A tryptophan sits on a helix beside a β-strand in the STAS domain of Arabidopsis thaliana sulfate transporter 3.1, its broad ring within reach of a partner protein. That domain is our target, and the partner is a 67-residue minibinder. Every structure and outcome here comes from computer modelling, and none has been measured at the bench.

Target: QYPSSRTVPGILILEIDAPIYFANASYLRERIIRWIDEEEERVKQSGESSLQYIILDMSAVGNIDTSGISMMVEIKKVIDRRALKLVLSNPKGEVVKKLTRSKFIGDHLGKEWMFLTVGEAVEAC

Starting binder: NPPPYVRGRLSYDGLGDREALSVYLANTPDGIARARRYAEDLVAQLRSDGIKASYDIAPWDPRLDHQ

The predicted pose of the binder on its target:
Amino acid sequence: QYPSSRTVPGILILEIDAPIYFANASYLRERIIRWIDEEEERVKQSGESSLQYIILDMSAVGNIDTSGISMMVEIKKVIDRRALKLVLSNPKGEVVKKLTRSKFIGDHLGKEWMFLTVGEAVEAC
Amino acid sequence: NPPPYVRGRLSYDGLGDREALSVYLANTPDGIARARRYAEDLVAQLRSDGIKASYDIAPWDPRLDHQ
């Protein structure tokens, strides 16, 4: 393939670089929402295609607690209210177990929005 | 062919328990500047808490990464 140097329009990609627990859940929520706000404003001003997808890469997330799950629910609600789609890439087994047990997967996010790699997530969007 | 994105990622040492959020932005002067600004703000916050930190901005291609 002769890939373009350009990004795929309408996608914001973020990576969470550590476990999500009570000490950092509020910080991560605030930073993620700020990036969404700033990206929506940037594409509006530049005339680019509207933001449509938020990909959260969770490959570096080794664990998650109840505060982290609550943060994920809050983020999903914010994303839904903005008519965006939340996409997860590469959540690890312990995280997947906890997201499934809490019914985040199922009640809030369908399995069709989960991918093994960021590249696959981008391709699907 | 240069990779389509740059990744702004925080790297920290010691007992820091703050977690960084990496961002993937366009591999253009504007995207690099946005990534740098974000990373520098986080490093400043970590340093104000007494945590040694640095950042890295590197080209990244989602289709060639994560095996």

The binder's second strand pairs, backbone to backbone, with the target strand running from Ile13 to Asp17. Binder residues Val23, Leu25 and Tyr38 gather around the tryptophan, target Trp35. Each mutant is made from the running best, initially this design, and compared with it.

The first mutation, L42F, is expected to strengthen the complex. Leu42, on the binder's first helix, only grazes target Tyr27, whereas Phe42 rests against target Trp35. The larger aromatic side chain probably spans a gap that leucine cannot. Although a salt bridge and a hydrogen bond disappear elsewhere, this mutant becomes the running best.

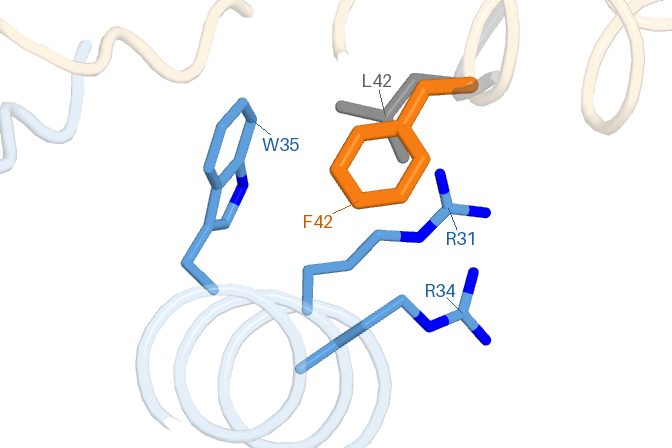
L42F near target Arg31, Arg34 and Trp35, with the old binder overlaid on the new pose, the old side chain gray, the new one orange and target residues blue. These views use one predicted model apiece and draw its polar contacts as dashes; the text counts only contacts that most of the models share.

In the predictions, E19I appears neutral. Glu19, on the binder's second strand, touches target Ala18 and hydrogen-bonds to target Asn24. Isoleucine touches both without the hydrogen bond, apparently an even trade, so Glu19 stays.

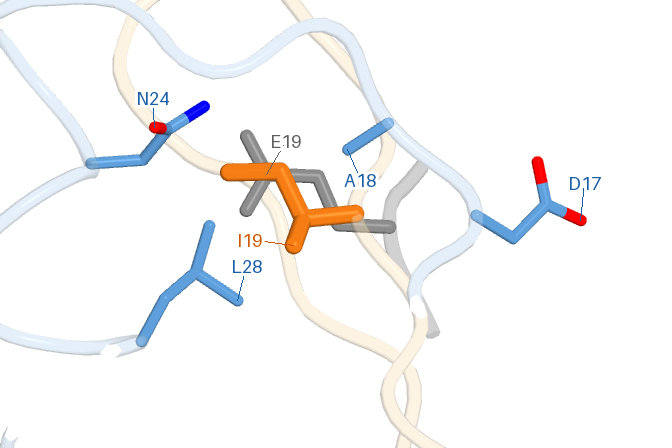
E19I beside target Asp17, Ala18, Asn24 and Leu28.

Next come L10V and D17R together, and the result is modelled as a far tighter binder than the running best. Position 10, on the first strand, has no steady target contact before or after. On the second strand, the binder's Asp17 has none either, but Arg17 forms a salt bridge with the target's Asp17. The binder's helix also gains contact with target Tyr27. Replacing a negative charge near an acidic residue plausibly helps, though neither mutation is tested alone. Both carry forward.

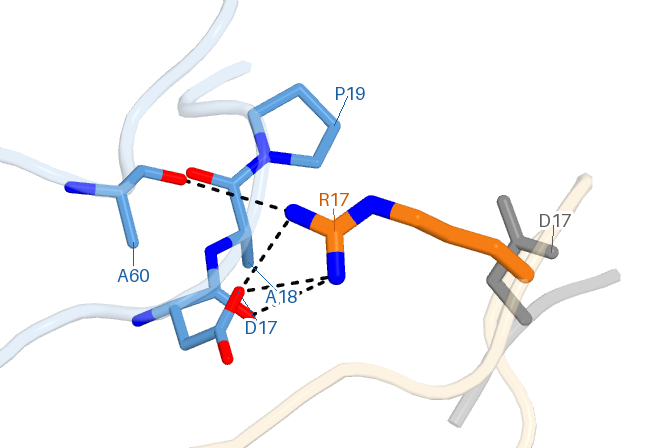
D17R with target Asp17, Ala18, Pro19 and Ala60.

L64I is expected to leave the complex about as stable as before. Leu64, in the binder's closing loop, leans on target Pro3, and isoleucine loses that contact, which suggests it matters little. Leu64 remains.

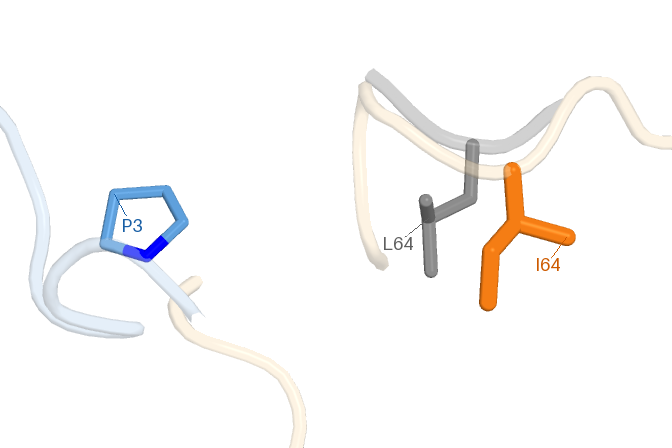
L64I next to target Pro3.

By the computed ranking, E19V makes little difference. Valine keeps contact with target Ala18 and Asn24, but gives up glutamate's hydrogen bond to Asn24 and its touch on target Pro19. Elsewhere, salt bridges to target Asp17 drop out while binder Val10 meets target Trp35. The mutation is set aside.

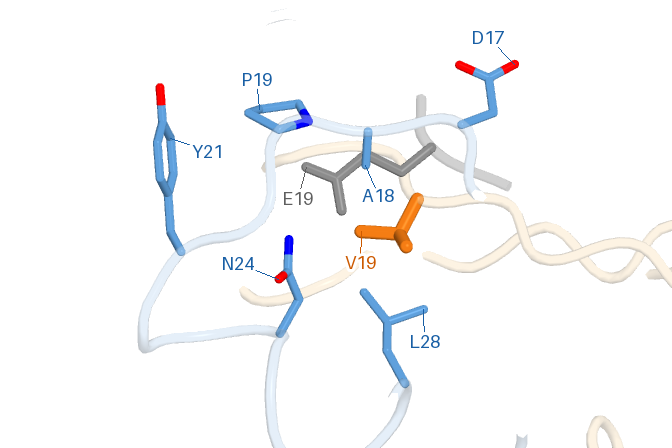
E19V among target Ala18, Pro19, Tyr21 and Asn24.

With G14L, the binder is predicted to hold more tightly than the running best. Gly14, on the first strand, has no side chain to offer, while leucine lies against target Ala23 and Asn24. Its neighbor, binder Leu15, picks up target Phe22. Covering this largely nonpolar loop likely explains the gain, which comes even as binder Arg17 loses its salt bridge. Leu14 is kept.

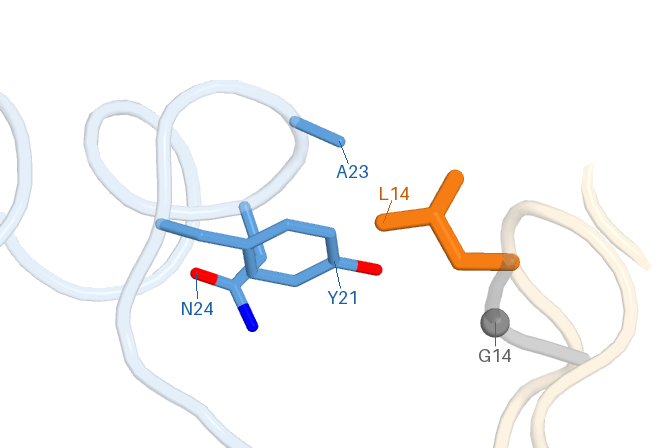
G14L alongside target Tyr21, Ala23 and Asn24.

Pairing R17G with Q45L is expected to leave binding unchanged. Glycine removes binder Arg17's contact with target Pro19. On the binder's helix, Gln45 touches target Tyr27 and hydrogen-bonds to target Arg31, whereas leucine merely brushes them. New contacts from the binder's loops may compensate. Neither mutation is retained.

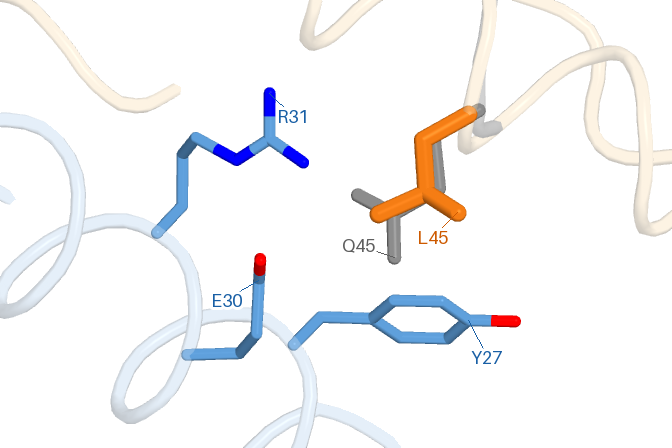
Q45L facing target Tyr27, Glu30 and Arg31.

In the modelling, I51F looks neutral. This binder loop position sits against target Tyr27 with either side chain, so an aromatic ring seems to add nothing over isoleucine. The running best stands.

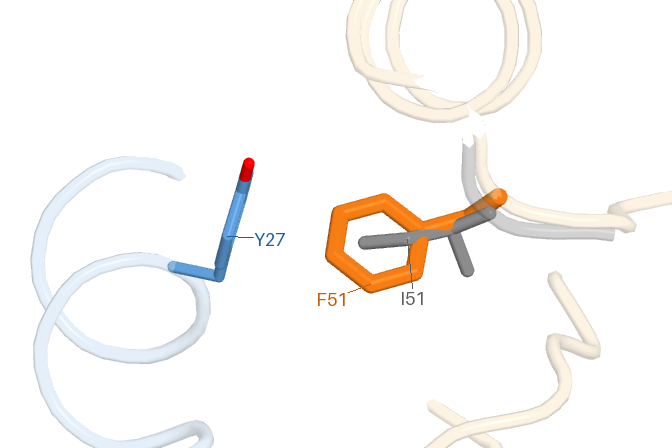
I51F beside target Tyr27.

The R17V mutant is predicted to bind about as tightly as the running best. Arginine rests on target Pro19, which valine scarcely reaches. Arg17 stays, but it looks dispensable by this stage: the earlier gain may owe something to removing the binder's aspartate, or to L10V.

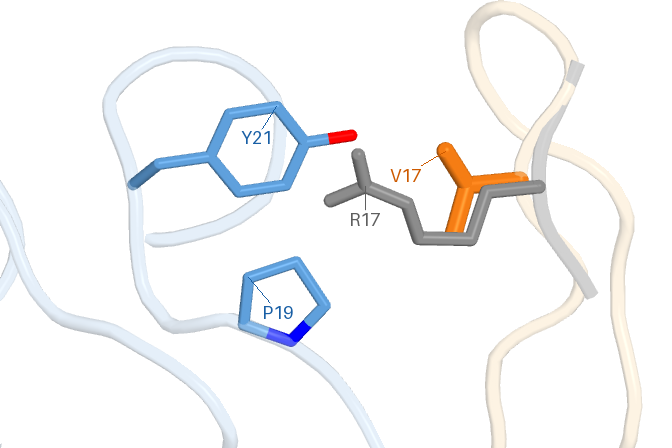
R17V near target Pro19 and Tyr21.

Combining V23I and Q45L is expected to have little net effect. On the binder's second strand, Ile23 keeps valine's contacts with target Leu14 and Trp35 and adds target Leu12. Leu45 again forfeits the hydrogen bond to target Arg31. The two could be individually neutral or could cancel, and neither is adopted.

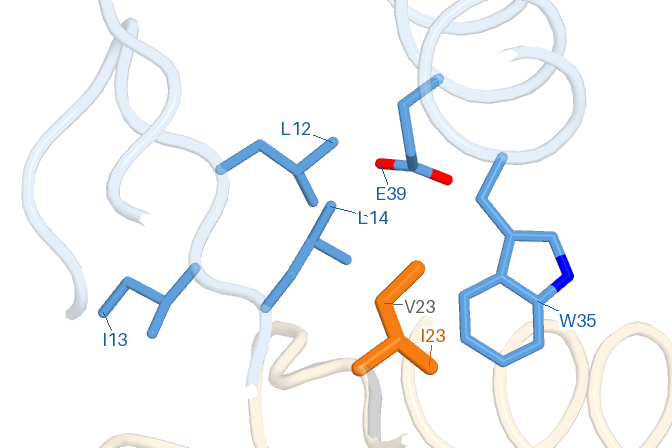
V23I amid target Leu12, Ile13, Leu14, Trp35 and Glu39.

According to the predictions, V23M boosts binding slightly. Methionine stays against target Trp35 but loses valine's contact with target Leu14, while binder Val10 comes to touch the tryptophan too. A flexible side chain may let this cluster settle better, though the contacts offer no firm explanation. Met23 joins the running best.

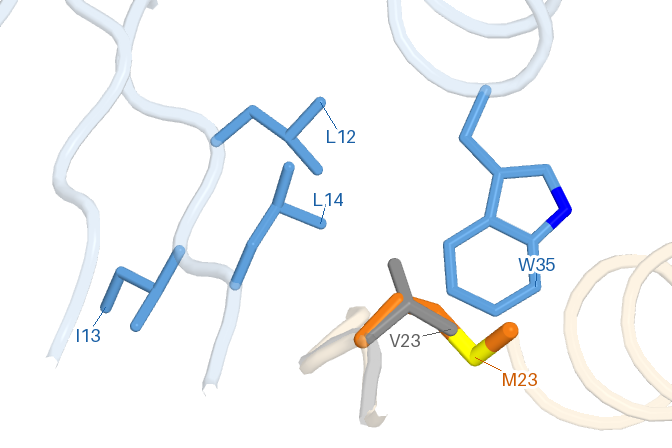
V23M with target Leu12, Ile13, Leu14 and Trp35.

Y5F gives a binder modelled as looser than the running best. Tyr5, on the first strand, lies against target Thr7 and Ile13. Phenylalanine keeps Ile13 but trades Thr7 for target Tyr2 and Val8, and binder Pro4 loses its hold on target Ser5 and Arg6. The hydroxyl may help position this end of the binder: it hydrogen-bonds to the backbone of target Val8 in the starting design, although that bond is not seen in the running best. Tyr5 stays.

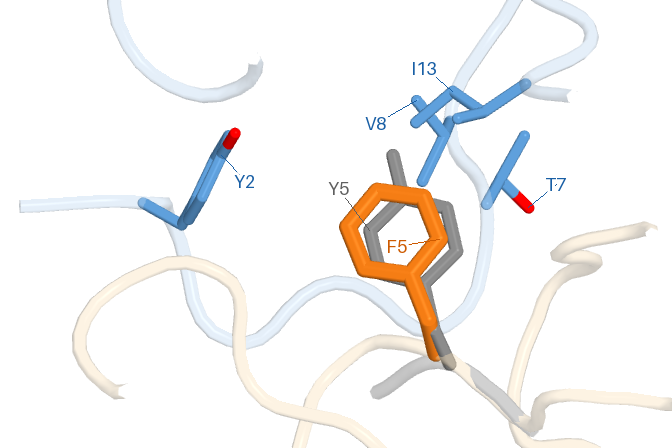
Y5F among target Tyr2, Thr7, Val8 and Ile13.

M23L is expected to leave the strength of the complex much the same. Leucine, like methionine, meets target Trp35. Binder Val10 slips off that ring, while binder Asp41 gains salt bridges to target Arg31 and Arg34. Position 23 seems to tolerate several aliphatic shapes, and Met23 remains.

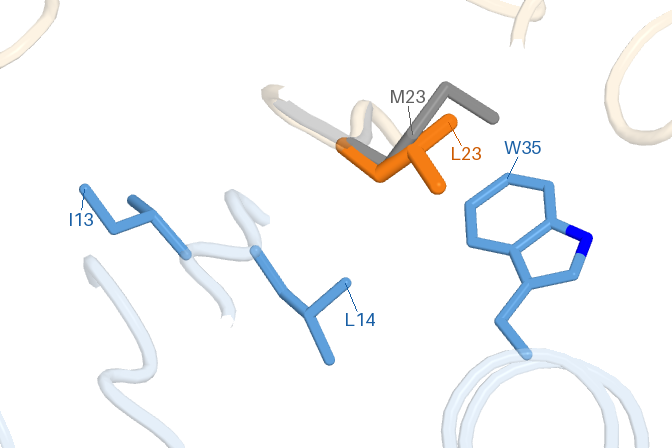
M23L beside target Ile13, Leu14 and Trp35.

As computed, Y24I appears to compromise binding slightly. Both residues maintain the second strand's backbone pairing and side-chain contact with target Ile13, but only tyrosine hydrogen-bonds to target Glu15. That loss may account for the dip, perhaps softened by a salt bridge from binder Arg7 to the same glutamate. Tyr24 is retained.

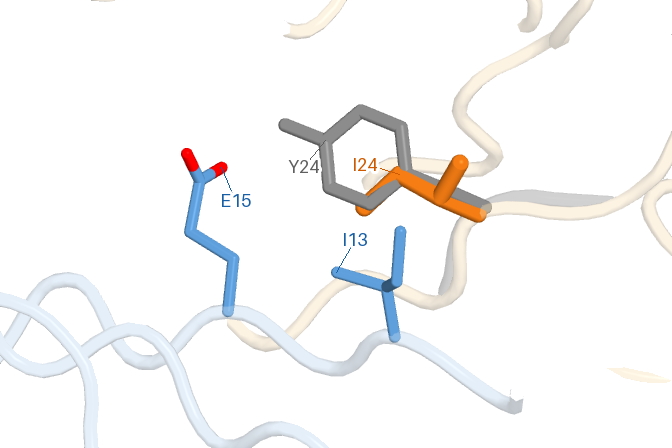
Y24I opposite target Ile13 and Glu15.

The mutant carrying R34Y and F42L is predicted to bind far more loosely than the running best. Both positions lie on the binder's helix. Tyr34 gives up arginine's salt bridge to target Glu39, though it escapes the like charge of target Arg42, touches target Trp35 and hydrogen-bonds to target Glu38. Leu42 keeps target Tyr27 and Arg31 but no longer reaches the tryptophan. The first mutant suggests that losing Phe42 contributes, but R34Y's share is unknown. Both are discarded.

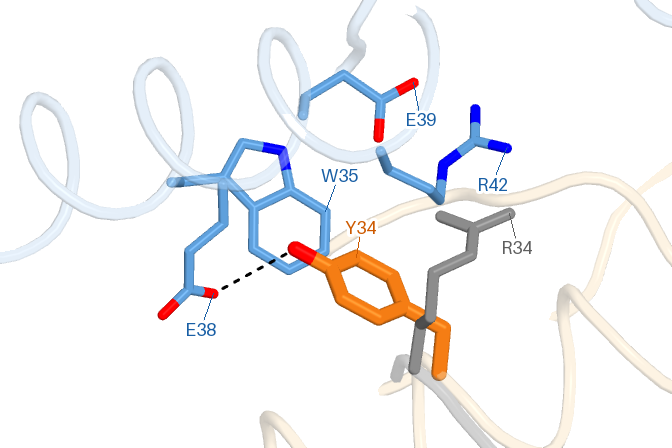
R34Y near target Trp35, Glu38, Glu39 and Arg42.

L15D together with Q45L is expected to leave binding about level. In a binder loop, Asp15 exchanges leucine's contacts with target Phe22 and Ala23 for a hydrogen bond to target Tyr21. Leu45 loses glutamine's hydrogen bonds to target Glu30 and Arg31. The contacts do not make clear why this costs so little, and neither mutation is kept.

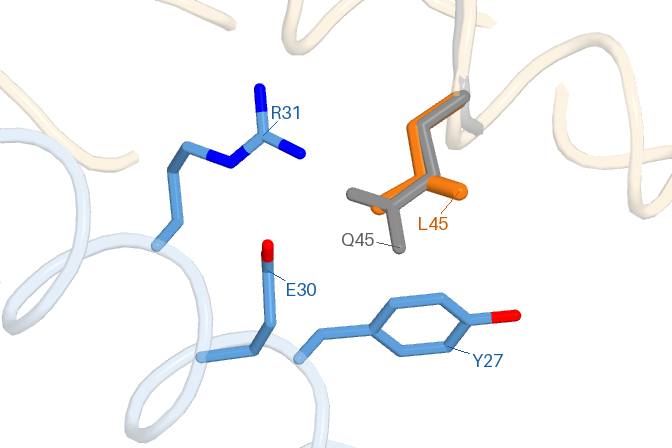
Q45L alongside target Tyr27, Glu30 and Arg31.

The best design overall carries L10V, G14L, D17R, V23M and L42F. It ranks far above the start, and its interface is confidently predicted.

Final binder: NPPPYVRGRVSYDLLGRREALSMYLANTPDGIARARRYAEDFVAQLRSDGIKASYDIAPWDPRLDHQ

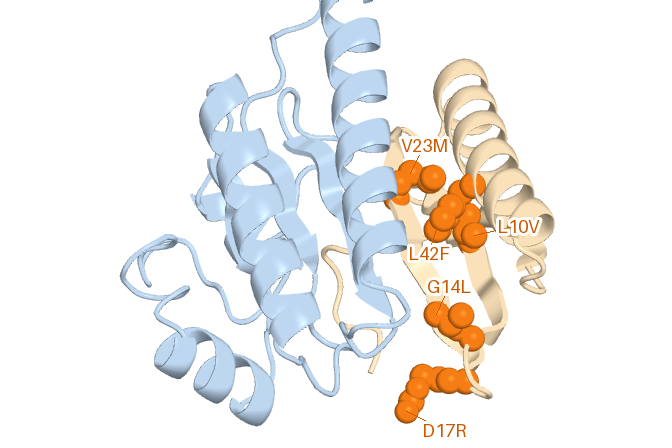
The final complex, with the target pale blue, the binder pale orange and side chains that differ from the start as orange spheres.

For this target, the predictions favor a binder that pairs a strand with target Ile13 through Asp17 and covers the nonpolar surfaces nearby. Target Trp35 is best served by phenylalanine at binder position 42 and an aliphatic residue such as methionine or leucine at 23, with binder Leu21 and Tyr38 completing the cluster. The target loop around Ala23 rewards leucine over glycine at binder position 14. Near target Ile13 and Glu15, tyrosines are preferred at binder positions 5 and 24, probably because they offer both a ring and a hydroxyl.

The predictions also favor binder Val10 together with a nonacidic residue at 17, while positions 15, 19, 45, 51 and 64 accept the alternatives tried without a net gain. The changes to avoid are stripping the hydroxyl from binder Tyr5, trading Tyr24 for isoleucine, and shrinking Phe42 to leucine, especially with Arg34 replaced at the same time.